Student: The target is a DUF2190 family protein from a Chloroflexota bacterium, and the binder is a nanobody.

Target sequence: MAALSGQKTVTTAGTAEALGSVNVQGPLMVKALTTNTGLAYIGNDGAGDVASTNGLPLLAGDVVVFDWVGNLASIMVDVAVDGEGVAWIVLDL

Starting binder: QVQLQESGGGLVQPGGSLRLSCAASGDISILFLVGWYRQAPGHQRELVAVKSYFGNELYTESVKGRFTISRDNARKMVYLQMNSLKPEDTAVYYCNAYRVFRISGSGSFYTYWGQGTQVTVSS

Modelled complex:
């Protein structure tokens, strides 16, 4: 059974990682971890990456909702502080 | 479209105060994140303060307790109150905003920058 929620941390600040590999096919909520001390960045620059200059910054606890996500790999995550990240949850089943 | 225009910069003595204003054209109630960044000569542009749509705030460590970010959606203004100013605060200050819009498959947003306002703290 595919996961319906999860967390993603980025090992090295400045090196973006995919949010995950789960096939969602629906709306998705992403929340910056409440334990973050710096910004998380989320998005995709069209080349399969995101950087601090072209990602959407999220403060700890901030939330964004995507209307539809096919696969989590289409969303990239980066952070200002090593090992920080986001949580995600599928909204409709 | 959002356009940002900063004002309120100037020359001030150490220990003084300034209030920077950022006038936005358009409806800033749709802005996901507003903020102030600064750039001193020979340095990269750095975050000073940001305030999210949800009301969460983040300040760079060197300004905590001295600077306060605020927004007034009715007046289409973003402010930075700067107290206890130090020579190290000397920089060009830029207003910044993010607008998020919905697309399938990946998030999209626009970023907007003002042209900057000079703050100089010297005796």
């Amino acid at each position: 059974m595919a996961a319906l929620s999860g967390q993603k941390t980025v090992t090295t600040a400045g090196t973006a990682e995919a949010l995950g590999s789960v096939n969602v096919q629906g709306p998705l909520m992403v929340k910056a971890l409440t334990t973050n001390t710096g910004l998380a960045y989320i998005g995709n620059d069209g080349a399969g990456d995101v950087a601090s200059t072209n990602g959407l910054p999220l403060l700890a606890g901030d939330v964004v909702v995507f209307d539809w996500v096919g696969n989590l790999a289409s969303i990239m995550v980066d952070v200002a502080v090593d090992g920080e990240g986001v949580a995600w949850i599928v909204l409709d089943l | 479209q959002v356009q940002l225009q900063e004002s309120g910069g100037g020359l001030v003595q150490p220990g003084g105060s300034l209030r920077l204003s950022c006038a936005a054209s358009g409806d800033i109630s749709i802005l996901f994140l507003v903020g102030w960044y600064r750039q001193a000569p020979g340095h990269q542009r750095e975050l000073v303060a940001v305030k999210s749509y949800f009301g969460n705030e983040l300040y760079t460590e060197s300004v905590k307790g001295r600077f306060t970010i605020s927004r007034d959606n009715a007046r289409k203004m973003v402010y930075l109150q700067m107290n206890s100013l130090k020579p190290e605060d000397t920089a060009v200050y830029y207003c910044n905003a993010y607008r998020v819009f919905r697309i399938s498959g990946s998030g999209s947003f626009y970023t907007y920058w003002g042209q900057g306002t000079q703050v100089t703290v010297s005796s």

What does the site look like?

Tutor: Numbering each chain sequentially, it centers on the target's strands and loops from Asn54 to Trp68, where hydrophobic Leu56, Pro57, Leu58 and Leu59 lie near acidic Asp62. The binder's CDR1 meets Leu56 through Leu58, CDR2 covers Leu59 and Asp62, and CDR3 reaches Asn54 through Pro57, as well as Asp67. All structures and binding effects discussed here are computed predictions, not measurements. Each design is compared with the incumbent, the best so far.

Student: I'm deciding whether to order Leu33Asn. Does it bind better or worse than the starting binder?

Tutor: Worse; predicted binding drops. Leu33, in CDR1, rests against the target's Pro57. The mutant has no reliable placement, but a polar amide is probably a poor partner for proline's nonpolar ring.

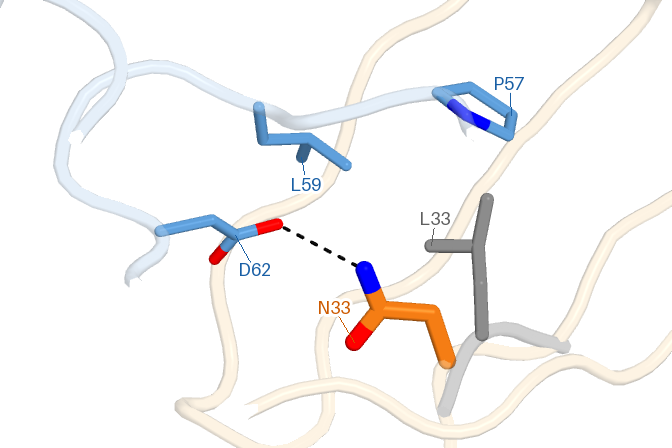
Leu33Asn near target Pro57, Leu59 and Asp62, with the old side chain gray, the new one orange and target residues blue. In every panel, a dashed line is a polar contact in that particular model; the text goes by what most predictions agree on, which may be fewer bonds.

Student: Verdict on Phe109Tyr?

Tutor: Neutral in the predictions, so Phe109 stays. This CDR3 ring lies against the target's Asn54, Gly55 and Leu56. Tyrosine keeps the last two contacts and hydrogen-bonds to the Asn54 backbone, while binder Phe32 picks up target Val64, all without a net gain.

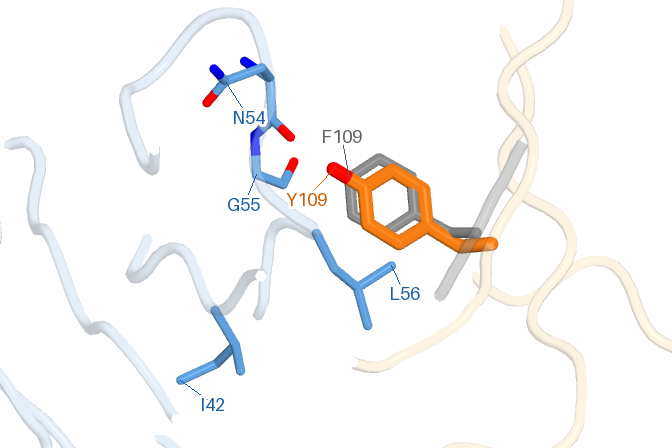
Phe109Tyr beside target Ile42, Asn54, Gly55 and Leu56.

Student: Is Phe109Asn a stronger binder?

Tutor: No, it's predicted to be far weaker, with no trustworthy binding geometry. Since tyrosine is tolerated and asparagine isn't, the target surface around Gly55 and Leu56 seems to need a broad ring covering it.

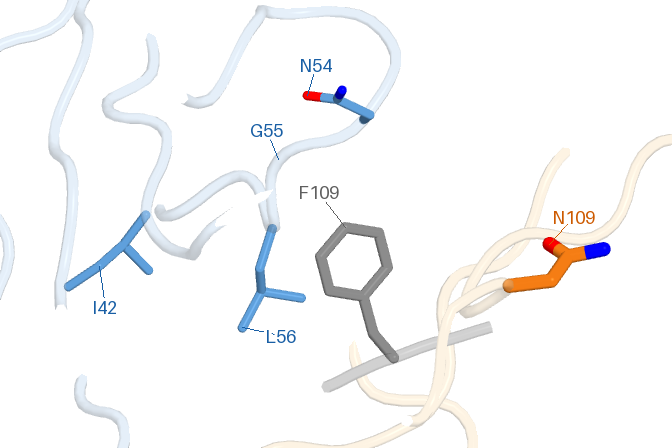
Phe109Asn, laid onto the earlier design's pose, near target Asn54, Gly55 and Leu56.

Student: What's the binding verdict on the binder's Leu58Ile?

Tutor: Unfavorable: much weaker predicted binding. This CDR2 leucine nestles against the target's Leu39 and Leu59. Isoleucine's contacts are uncertain, but it is similarly hydrophobic and branches closer to the backbone, which suggests that shape matters here.

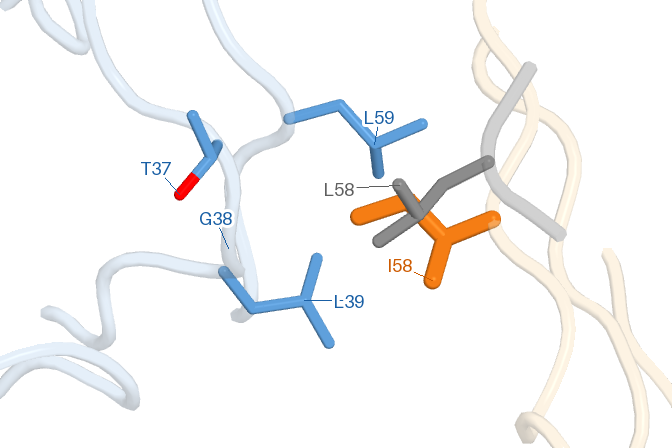
Leu58Ile beside target Thr37, Gly38, Leu39 and Leu59.

Student: Rate Ser106Tyr: helps, hurts, or neutral?

Tutor: Neutral, as modelled. Serine at this CDR3 position only grazes the target's Asn44, and the larger tyrosine does no more. Binder Phe32 again gains target Val64, but the incumbent stands.

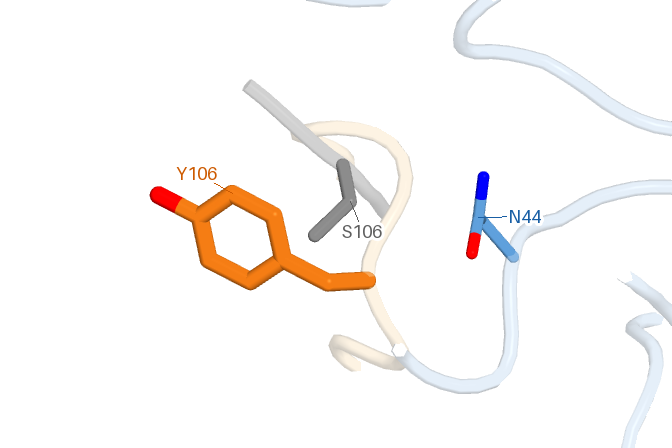
Ser106Tyr near target Asn44, with the old binder laid onto the new pose.

Student: Could Ser52Lys/Asn56Thr/Tyr98Phe cost the binder some of its grip?

Tutor: Yes, the predicted grip loosens greatly. In the incumbent, CDR2's Ser52 and Asn56 both hydrogen-bond to target Asp62, and Asn56 also touches target Leu59. CDR3's Tyr98 lies on target Leu56 and Pro57. The mutant can't be placed with confidence. Disrupting the bonds to Asp62 is a plausible cause, despite lysine's complementary charge, but the mutations can't be judged separately.

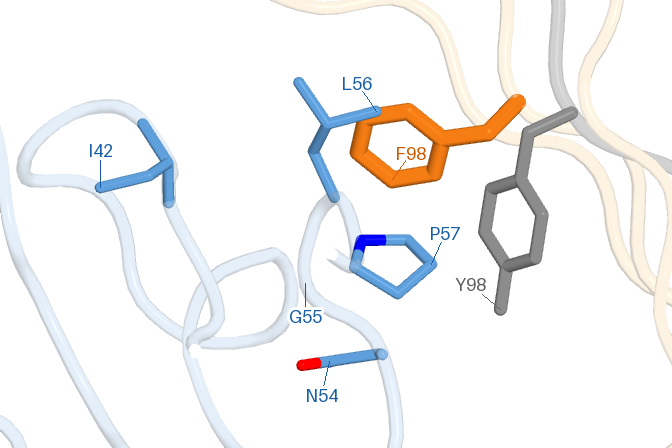
Tyr98Phe near target Asn54, Gly55, Leu56 and Pro57.

Student: If I order Ser106Asn, should I expect better or worse binding than the incumbent's?

Tutor: Neither, it's predicted to be about the same. The faint touch on target Asn44 gives way to no stable contact. With tyrosine also neutral, this position appears to contribute little, and serine stays.

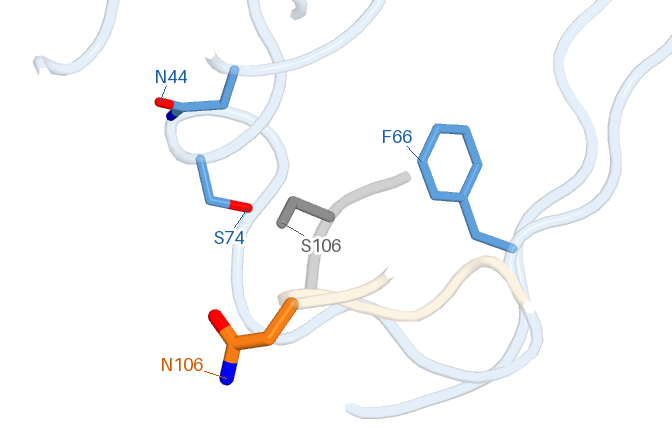
Ser106Asn with target Asn44, Phe66 and Ser74.

Student: Verdict on Leu33Tyr?

Tutor: Detrimental, by prediction. Leucine sits on target Pro57, whereas the tyrosine design has no dependable pose. Together with asparagine, this suggests a preference for a nonpolar side chain of moderate size.

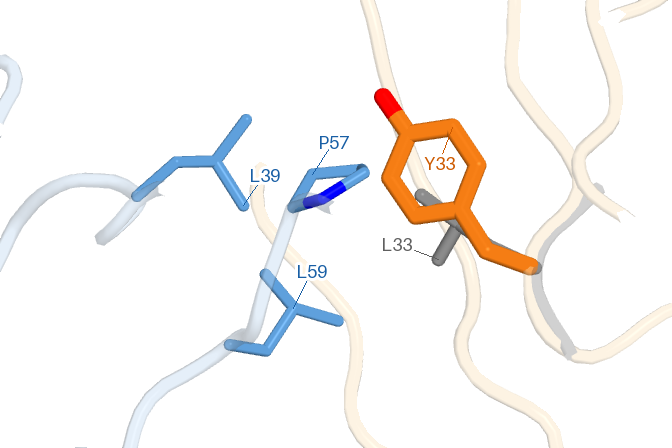
Leu33Tyr near target Leu39, Pro57 and Leu59.

Student: Is Leu33Thr/Ser52Val/Ser104His a stronger binder?

Tutor: No, it's expected to be a much weaker one, and its contacts are unresolved. Threonine offers target Pro57 less nonpolar surface, and valine lacks the hydroxyl that bonds to target Asp62. CDR3's Ser104 merely brushes target Trp68, so the first two are likelier culprits, though neither is isolated.

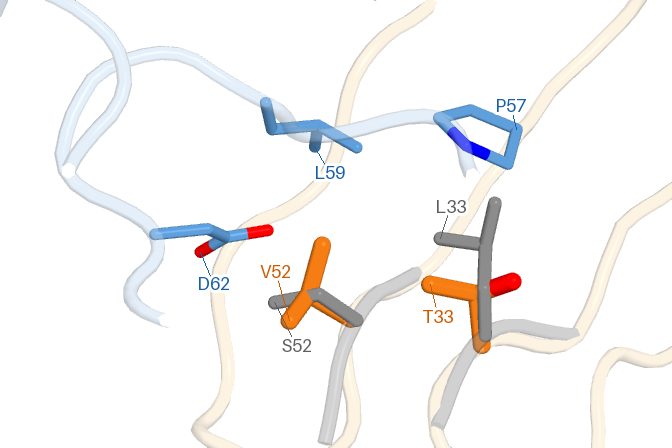
Leu33Thr/Ser52Val, laid onto the earlier design's pose, near target Pro57, Leu59 and Asp62.

Student: What's the binding verdict on Gly105Leu?

Tutor: Indifferent: no real predicted change. Glycine in CDR3 hardly reaches target Trp68, while leucine settles against Leu56, Val64 and Phe66, and binder Phe32 gains Val64. However, binder Val100 loses target Leu56, and binder Arg102 stops packing against target Asp67. The gains and losses may cancel, and the starting binder remains the incumbent.

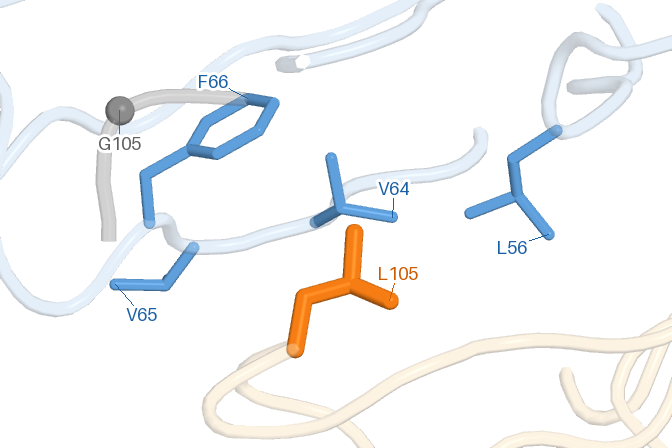
Gly105Leu near target Leu56, Val64 and Phe66, with the old binder laid onto the new pose.

Student: Rate Tyr53Ile/Phe54Tyr/Gly105Pro: helps, hurts, or neutral?

Tutor: It helps predicted binding, and all three mutations enter the new incumbent. In CDR2, position 53 has no lasting target contact before or after. Tyr54 keeps phenylalanine's packing on target Asp62 and Val63 and adds a hydrogen bond to the Val63 backbone, presumably through its hydroxyl. Pro105 trades glycine's slight touch on target Trp68 for packing on Ser74 and a backbone-to-backbone hydrogen bond with Asn44. Either new bond could matter, but no single mutation can take the credit.

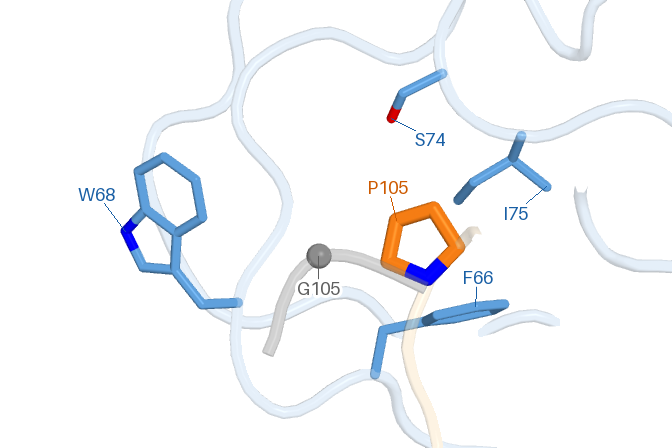
Gly105Pro near target Phe66, Trp68, Ser74 and Ile75, with the old binder laid onto the new pose.

Student: Could Ser104Thr cost the binder some of its grip?

Tutor: No, the modelled grip stays as before. Both residues just skim target Phe66, so the extra methyl group apparently finds little to do. Ser104 is retained.

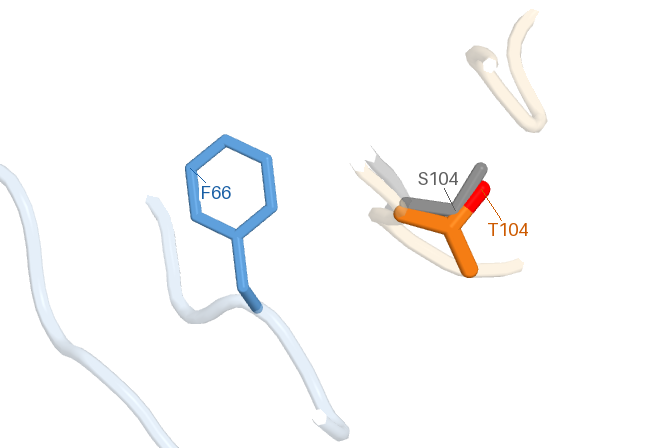
Ser104Thr beside target Phe66.

Student: I'm considering ordering Ser52Ile. Does it bind better or worse than the incumbent?

Tutor: Worse; predicted binding drops sharply, and no convincing pose emerges. Isoleucine's side chain can't replace serine's hydrogen bond to target Asp62, and may crowd that charged group. This also fits the earlier designs containing lysine or valine here.

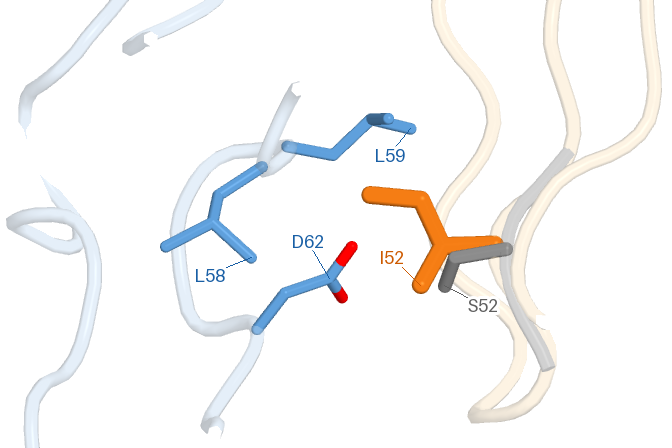
Ser52Ile, laid onto the earlier design's pose, near target Leu58, Leu59 and Asp62.

Student: Verdict on Ile103Leu?

Tutor: Beneficial in the predictions, so it joins the incumbent. Isoleucine in CDR3 contacts the target's Val64 and Phe66. Leucine keeps both, reaches Leu56 and forms a main-chain hydrogen bond with the Asp67 backbone. Moving the branch outward may let the loop sit more snugly on these hydrophobic strands.

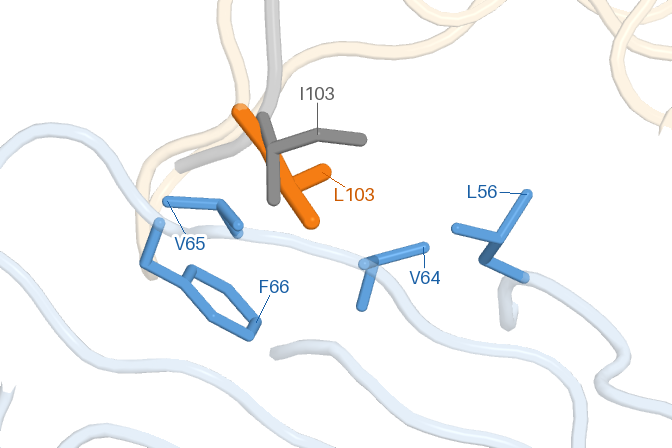
Ile103Leu among target Leu56, Val64, Val65 and Phe66.

Student: Is Pro105Ser a stronger binder?

Tutor: No, it's predicted to bind about as well. Proline now rests on target Ser74 and Ile75, whereas serine only brushes Asn44, Trp68 and Ser74, and binder Leu103 loses target Leu56. The contacts don't explain why this costs so little. Proline stays, but looks replaceable.

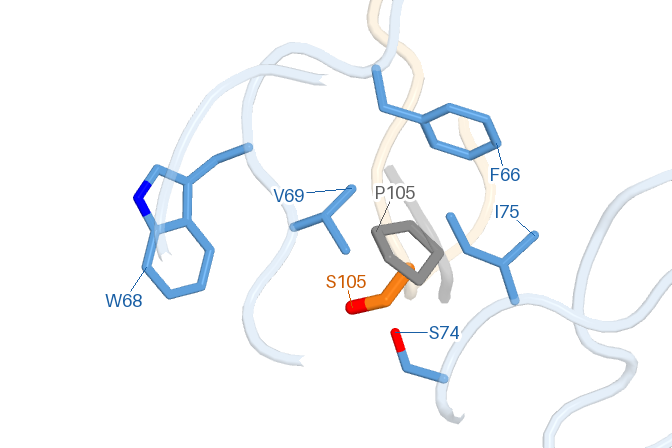
Pro105Ser near target Phe66, Trp68, Ser74 and Ile75.

Student: What's the binding verdict on Ser108Gly?

Tutor: Favorable: stronger predicted binding, making this the incumbent. Neither residue at this CDR3 position holds a steady contact with the target, but binder Leu103 gains target Val65. Glycine allows backbone angles that serine disfavors, so it may help indirectly by letting the loop settle.

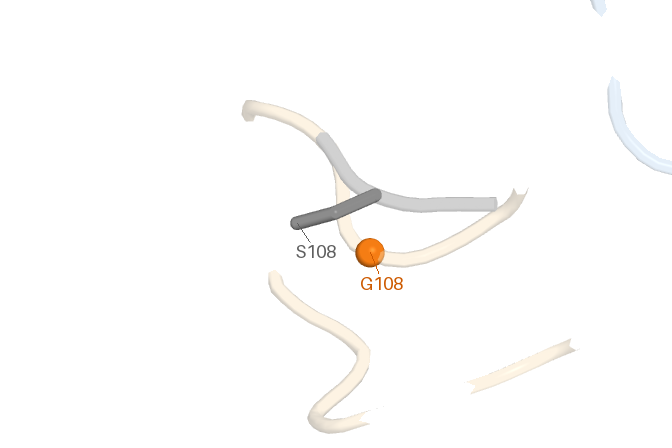
Ser108Gly, with no target residue close enough to be drawn.

Student: Rate Leu33Tyr/Tyr54Gly/Arg102Gln: helps, hurts, or neutral?

Tutor: It hurts predicted binding badly, leaving the new contacts uncertain. In the incumbent, Leu33 touches target Pro57 and Leu59, and tyrosine there is already unfavorable alone in the starting binder. Glycine at 54 removes both the ring against target Asp62 and Val63 and its hydroxyl. Arg102 by now scarcely meets target Asp67, so it probably matters least, though the effects aren't separated.

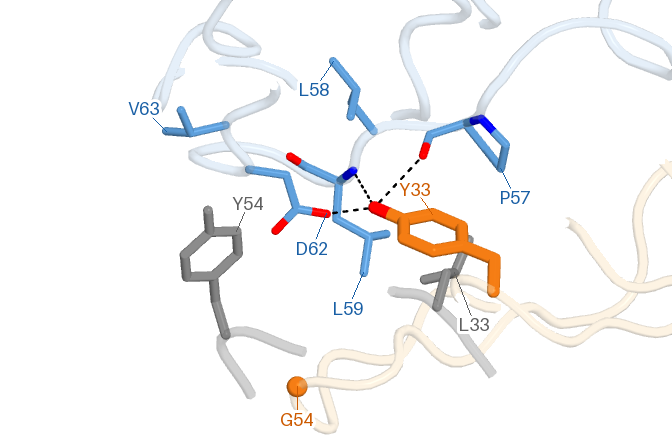
Leu33Tyr/Tyr54Gly near target Pro57, Leu59, Asp62 and Val63.

Student: Could Phe32Tyr/Leu33Trp/Pro105Gly cost the binder some of its grip?

Tutor: Yes, the computed grip loosens severely, with no credible pose. Phe32 in CDR1 lies against target Leu56, Leu58 and Val64, where an added hydroxyl may lack a partner. Tryptophan may be too bulky for Leu33's place on target Pro57 and Leu59, and glycine removes the proline ring facing target Ser74 and Ile75. Serine's tolerance at 105 points toward the CDR1 pair, without proving it.

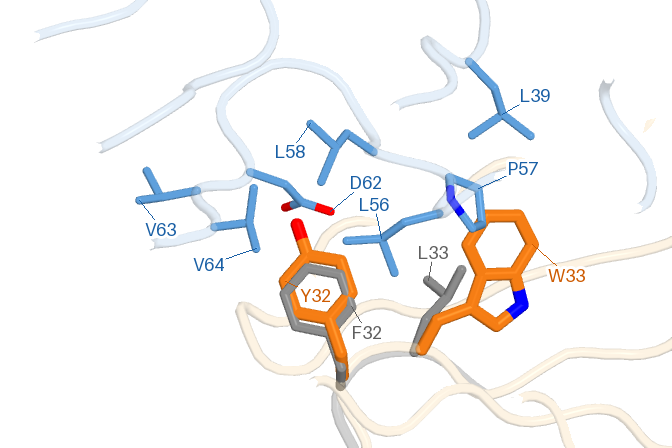
Phe32Tyr/Leu33Trp near target Leu56, Pro57, Leu58 and Val64.

Student: Which design is best overall?

Tutor: The one carrying Tyr53Ile/Phe54Tyr/Ile103Leu/Gly105Pro/Ser108Gly. It is predicted to bind far better than the start, with a confidently modelled interface.

Final binder: QVQLQESGGGLVQPGGSLRLSCAASGDISILFLVGWYRQAPGHQRELVAVKSIYGNELYTESVKGRFTISRDNARKMVYLQMNSLKPEDTAVYYCNAYRVFRLSPSGGFYTYWGQGTQVTVSS

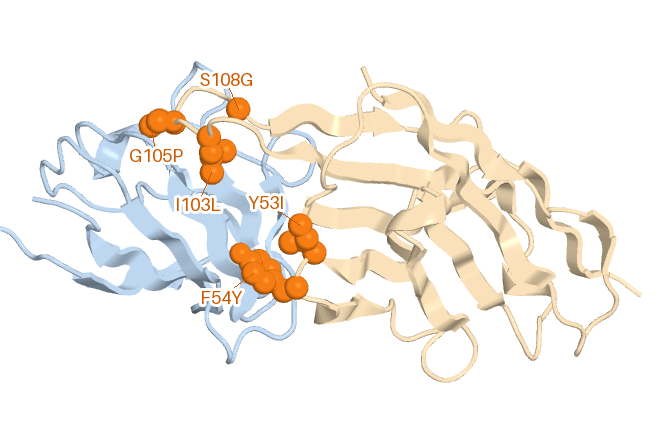
The whole final complex, with the target pale blue, the binder pale orange and side chains that differ from the start as orange spheres.

Student: So what does this target want from a binder?

Tutor: The predictions favor closely fitted nonpolar side chains over its hydrophobic strands. The binder's Phe32, Tyr98, Val100, Leu103 and Phe109 gather around target Leu56, with Leu103 extending across Val64 to Phe66. Binder Leu33 covers target Pro57 and Leu59, and binder Leu58 meets Leu39 and Leu59. Leucine is preferred to isoleucine at both 58 and 103, and either phenylalanine or tyrosine serves at 109.

They also favor small polar partners for target Asp62, namely binder Ser52 and probably Asn56. Tyrosine at binder position 54 offers a bond to the target's Val63 backbone, although its benefit appears only in combination. Glycine is favored at 108, while 104, 105 and 106 tolerate the single substitutions tried.

The predictions argue against polar or bulky replacements for the binder's Leu33, larger side chains without a hydroxyl at 52, and losing the ring at 109. Extra contacts alone are an unreliable guide, especially when the binder gives up others to make them.